# Editing a minibinder against an Oscillatoriales metallo-endopeptidase

The target is a lysine-specific metallo-endopeptidase domain-containing protein from Oscillatoriales.

Target sequence: MAKVTYTNFDNNDRRLNEAQKAFNEVRLLLGKANKALMDCVNGDPSQQQSQQSLYEKWFGQYNENNRTQVYGIIHNMLIQLRDKSVTINHDGADCKARDYAYVDAPGGGLRDGVTIFLCNQFFAAPLYGKNSQVGIILHEITHLVGNTEDHKYGETECKRLAQENPNMARNNADNYEFYIESFKTTTR

Starting binder: QPNRVATGPQTKEGMLALLRKLLLEALGTEKAKEIDAFLAKLNKMPEKEVRKEYNKTGDQVDEIMKQ

Folding the sequences together gives this model.
Amino acid sequence: MAKVTYTNFDNNDRRLNEAQKAFNEVRLLLGKANKALMDCVNGDPSQQQSQQSLYEKWFGQYNENNRTQVYGIIHNMLIQLRDKSVTINHDGADCKARDYAYVDAPGGGLRDGVTIFLCNQFFAAPLYGKNSQVGIILHEITHLVGNTEDHKYGETECKRLAQENPNMARNNADNYEFYIESFKTTTR
Amino acid sequence: QPNRVATGPQTKEGMLALLRKLLLEALGTEKAKEIDAFLAKLNKMPEKEVRKEYNKTGDQVDEIMKQ
């Protein structure tokens, strides 16, 4: 079990419960995305077809070498969240009023002592959806683990990026976020 | 900041909605018409230009809120 430390939260703080719930959901979705990418190769023919089609929506034409790159990033996100001591801090010194979250060292991976800073807009955001708590955490972890950049934002632009420039899509944080979020349980 | 990477809104609509919220908080609700006129001008711009203005305006709001 991951050693996630929560700092700068009050006892019985509703925001602590929100942060914990959001991080648990992130781990669940990463597990589902990891399995889906394995099913692209190891699934039965129906699973291969459906999971390769979902891959193409966010990362462009299916190619086993390119799938392996995406798999490596998502698998590392899952494993490092499982195995590393990560700190979740409330209202870090560099939080700005418009910020949802920030990290202090993109591309260094989730390592013991790394901190993800949750800012005021995170706690105003819904659990799922556009600019959601789950989406924000996925976005930041993708930067930390995948050394991704922010070439494009939003579903429409990320789908276009996948079709027009798959190499860039595999380096774009929002493309990973939306792919992984697609495994959430749909609510009516 | 050389190592700081922050997450903000993912869409033009998200950026404008957040700016409206923060501008009302910083300037007061009596400024709503002026704020909406400003945001309407931003909404006519391409998203890349809106993001530039969002960051610029966001920095100004951050300074006001430090007071």

Every structure and outcome here is a computed prediction, and none has been checked by experiment.

## T7Y and N55D

T7, in the binder's strand, pairs its backbone with target Y100 and A101, touches I136 and hydrogen-bonds to E140. N55, in the third helix, only grazes target R98. Swapped into the starting design, the two edits boost predicted binding, and this mutant becomes the incumbent.

Y7 keeps the strand pairing and lies against target I136, H139 and E140, while D55 forms a salt bridge with R98. Either gain could outweigh the hydrogen bonds lost at binder positions 7 and 10.

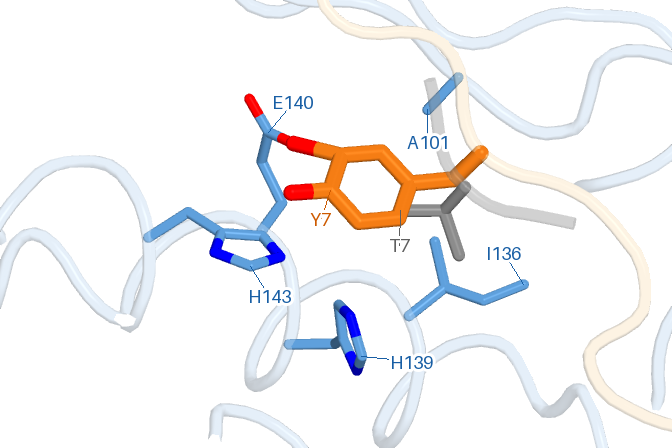
T7Y near target A101, I136, H139, E140 and H143, with the old side chain gray, the new one orange and the target blue. In every panel, a dashed line is a polar contact in that particular model; a bond that most other predictions lack is treated as absent in the text.

## A6G

A6, also in the strand, makes only glancing contact with target D99, A101 and Y102. The mutant is predicted to be affinity-lowering and is dropped.

It has no reliable modelled pose. Such light contacts explain little, but glycine's flexibility may make the strand harder to hold in shape.

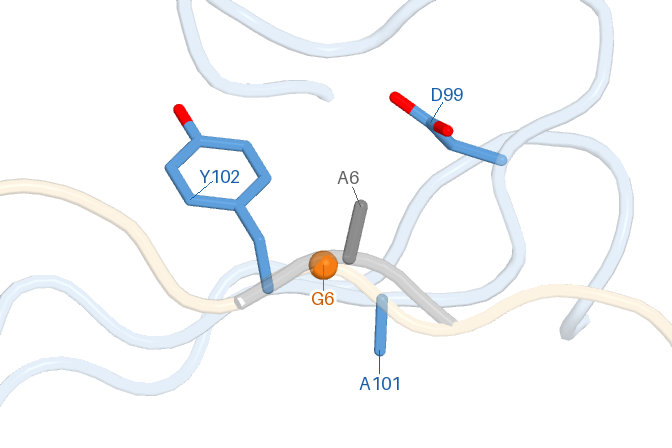
A6G beside target D99, A101 and Y102.

## L18H

L18, in the binder's first helix, rests against target R98 and Q121. If tested, L18H is expected to come out far behind the incumbent, which stays.

The mutant cannot be placed with confidence. Leucine can cover the nonpolar stems of arginine and glutamine, and a rigid, more polar imidazole probably fits them poorly.

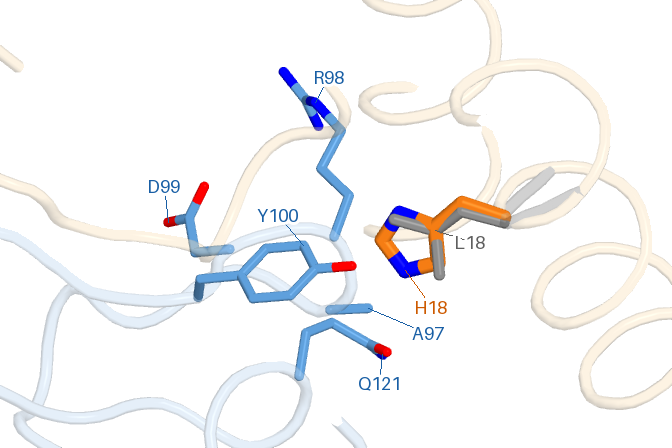
L18H laid onto the earlier pose, near target R98, Y100 and Q121.

## Q10R

Q10, in the loop after the strand, touches target Y153 and hydrogen-bonds through its backbone to N131. Against the incumbent, Q10R wins on predicted affinity and is carried forward.

R10 retains those contacts and adds salt bridges to target D174 and E177. A long, positively charged side chain is a natural partner for this acidic patch, which likely explains the gain.

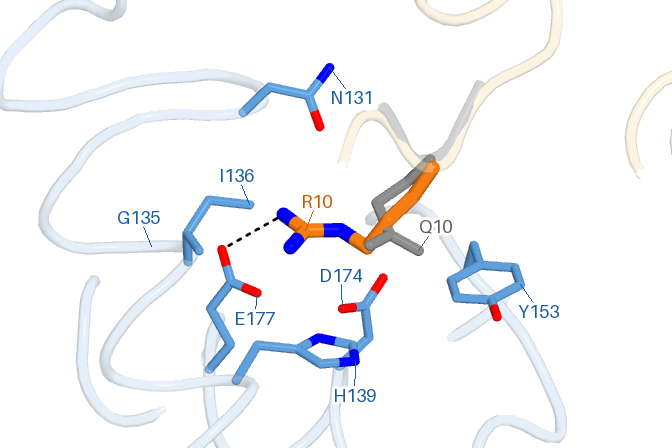
Q10R among target N131, H139, Y153, D174 and E177.

## L22K and D55Y

Binder L22, in the first helix, lies against target A97 and R98, and binder D55 forms a salt bridge with R98. The predicted binding verdict for the pair is much worse, so neither edit is kept.

No dependable pose emerges. Lysine would bring positive charge close to R98 while tyrosine removes a negative partner, so either edit could be responsible.

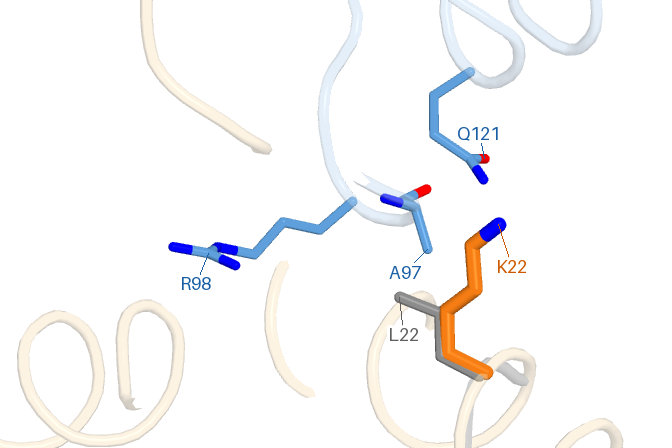
L22K laid onto the earlier pose, near target A97, R98 and Q121.

## P9T and D59Q

The binder's loop residue P9 sits against target Y100, and D59, in the third helix, forms salt bridges with target K96 and R98. Introduced together, the edits severely impair modelled binding, and the incumbent stands.

The mutant's placement is uncertain. Threonine may loosen a loop that proline restrains, and glutamine lacks the charge for salt bridges, but these effects cannot be separated here.

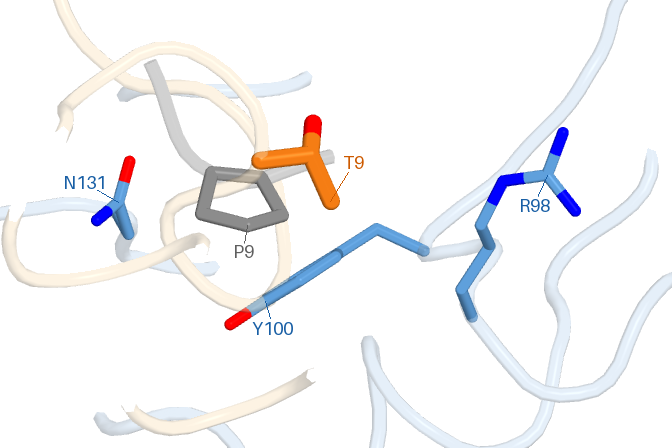
P9T laid onto the earlier pose, near target R98, Y100 and N131.

## Y7T

Binder Y7 now contacts target A101, I136 and E140, and this edit restores the original threonine. The mutant is classed as lowering predicted affinity, so tyrosine stays.

T7 preserves the strand pairing and hydrogen-bonds to E140, and binder V5 gains contact with target P106. Because position 7 changes alone, we can credit tyrosine with a benefit of its own, probably from covering more surface.

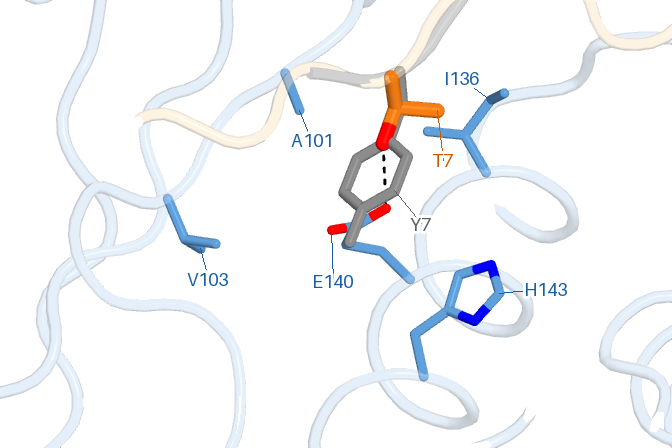
Y7T near target A101, I136, E140 and H143.

## G14E

G14, in the binder's first helix, has no persistent contact with the target. In a test, G14E is expected to finish ahead of the incumbent, and it takes over.

E14 forms a salt bridge with target K130 and a hydrogen bond with N131, while binder Y7 gains contacts with Y100 and N131. The likely benefit is a new charge pair from an unused position, and glutamate also suits helices better than glycine does.

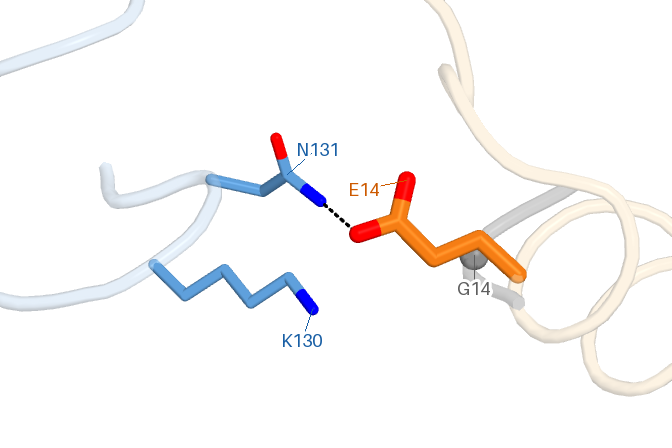
G14E beside target K130 and N131.

## Q1N

Q1, at the binder's N-terminus, just brushes target D104. Q1N beats the incumbent on computed affinity and replaces it.

N1 hydrogen-bonds to target D94 and D104. Binder N3 also gains backbone pairing with target A105, and Y7 gains contact with E140. The shorter amide seems better placed to secure this end of the chain.

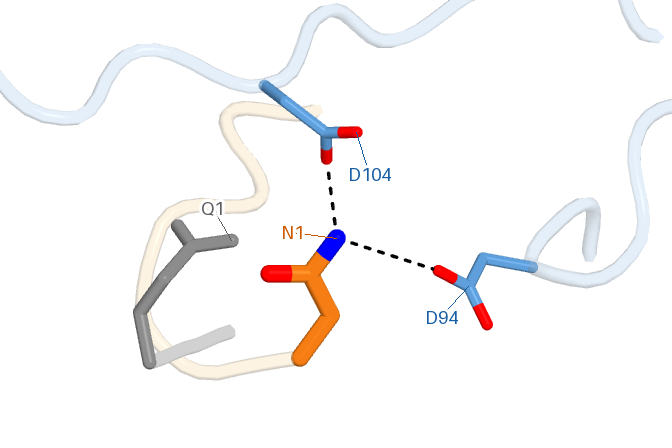
Q1N near target D94 and D104, with the old binder laid onto the new pose.

## Y7E and D55E

Binder Y7 contacts target Y100, N131, I136, H139 and E140, while binder D55 pairs with R98. The verdict on predicted binding is that it worsens, and both edits are discarded.

E55 keeps the salt bridge. E7 keeps the strand pairing but loses N131 and I136 and puts negative charge beside target E140. Binder R10 gains contacts with H139 and E177, evidently without compensating. Position 7 is the likelier culprit, though neither edit is isolated.

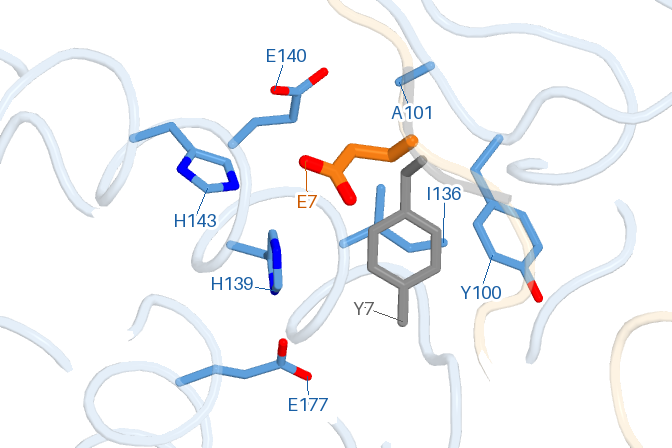
Y7E among target Y100, I136, H139, E140 and H143.

## R4K and Y54F

R4, in the binder's strand, touches target D94, K96 and Y102, hydrogen-bonds to the D94 backbone and forms a salt bridge with D99. Y54, in the third helix, leans on target R98. Placed in the incumbent, the two edits strengthen predicted binding and are both retained.

K4 keeps the D94, D99 and Y102 interactions but no longer sits close to the like-charged K96. F54 still contacts R98, although binder G58 loses its backbone hydrogen bond to that residue. Reduced repulsion is a plausible reason, but the credit belongs to the pair.

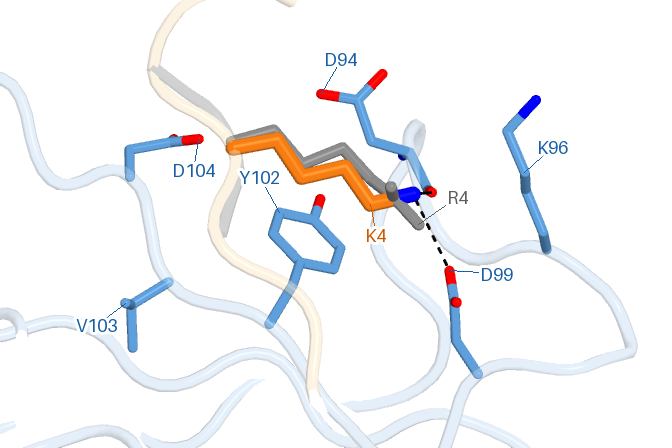
R4K near target D94, K96, D99 and Y102.

## P9F

Binder P9 still rests on target Y100. P9F is predicted to be strongly affinity-lowering and is set aside.

F9 moves to target Y153 and makes backbone hydrogen bonds to K130 and N131, and binder R10 picks up R98 and Y100. Meanwhile, binder N1 loses its hydrogen bond to D104, and N3 and V5 lose their backbone pairing with A105 and V103. Proline probably shapes the loop so that the strand stays seated, something the new contacts do not replace.

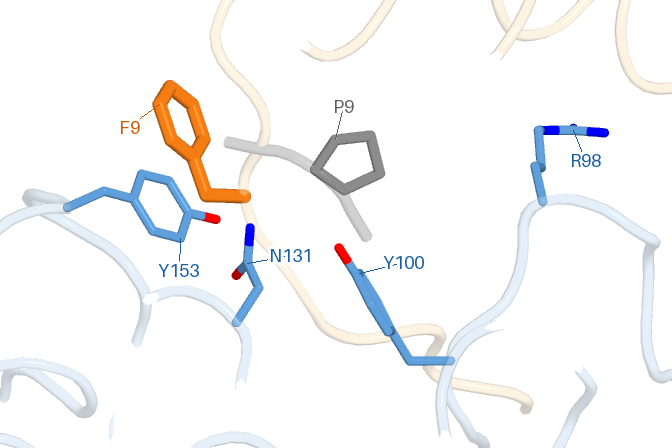
P9F near target R98, Y100, N131 and Y153.

## D55S

Binder D55 holds a salt bridge with target R98. Put to the test, D55S is expected to fall well behind the incumbent, so aspartate remains.

S55 scarcely reaches R98, and binder N3 and Y7 lose contact with target A105 and N131, respectively. This single edit suggests that negative charge matters here, in keeping with the poor showing of the mutant carrying Y55.

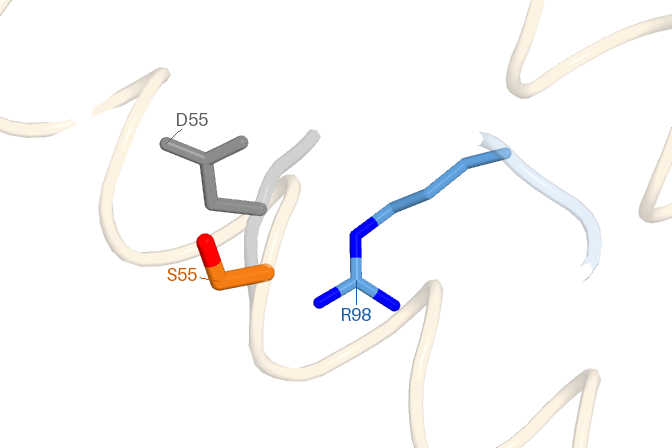
D55S beside target R98.

## R10Y

Binder R10 hydrogen-bonds to target H139, touches Y153 and forms salt bridges with D174 and E177. R10Y loses to the incumbent on predicted affinity and is not adopted.

Y10 keeps contact with H139 and Y153, and binder E14 gains packing against K130, but the salt bridges at position 10 disappear. As with glutamine, a neutral side chain seems to leave the acidic patch underused.

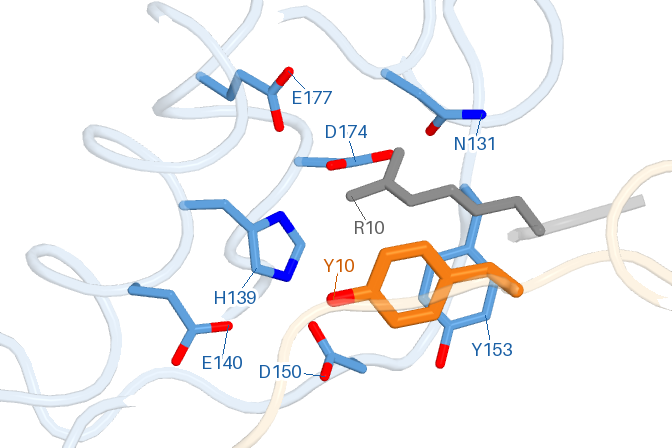
R10Y among target H139, Y153, D174 and E177.

## D62Y

D62, in the binder's third helix, touches target K96, hydrogen-bonds to the A97 backbone and forms a salt bridge with R98. The computed binding verdict for D62Y is far worse, and the incumbent is unchanged.

The mutant yields no trustworthy pose. A bulky, neutral ring probably cannot replace a compact carboxylate against this positively charged loop.

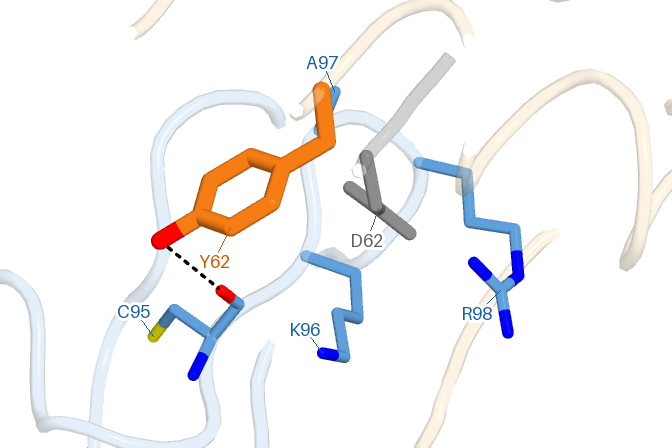
D62Y near target K96, A97 and R98.

## The final design

The best design carries Q1N, R4K, T7Y, Q10R, G14E, Y54F and N55D. It is predicted to bind far better than the start, and its interface is modelled with confidence.

Final binder: NPNKVAYGPRTKEEMLALLRKLLLEALGTEKAKEIDAFLAKLNKMPEKEVRKEFDKTGDQVDEIMKQ

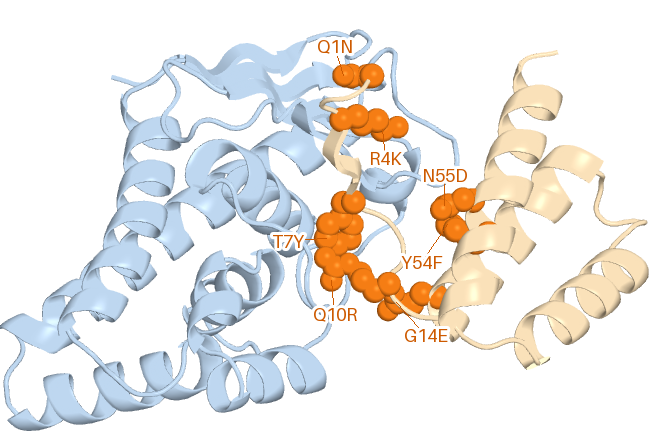
The final complex, with the target pale blue, the binder pale orange and side chains that differ from the start as orange spheres.

## What this target wants

The predictions favor a binder that pairs its backbone with the target's Y100–A105 stretch, through binder N3, V5 and Y7. Position 7 does best with tyrosine against target I136, H139 and E140, where threonine is weaker and an acid risks repulsion. A6 and P9 appear to support the strand's shape, so avoid glycine at 6 and phenylalanine at 9.

The other main anchor is target R98. The predictions favor surrounding it with the binder's acidic D55, D59 and D62 and nonpolar L18, L22 and F54. Every mutant that removes one of those acids' charges or replaces either leucine fares far worse, although positions 22 and 59 change only alongside other edits.

Elsewhere, the predictions favor matching polar partners: binder R10 for target D174 and E177, E14 for K130, and N1 for D94 and D104. Position 4 appears to suit a positive side chain that reaches D99 while staying clear of K96. Avoid trading these charge pairs or the strand pairing for extra bulk.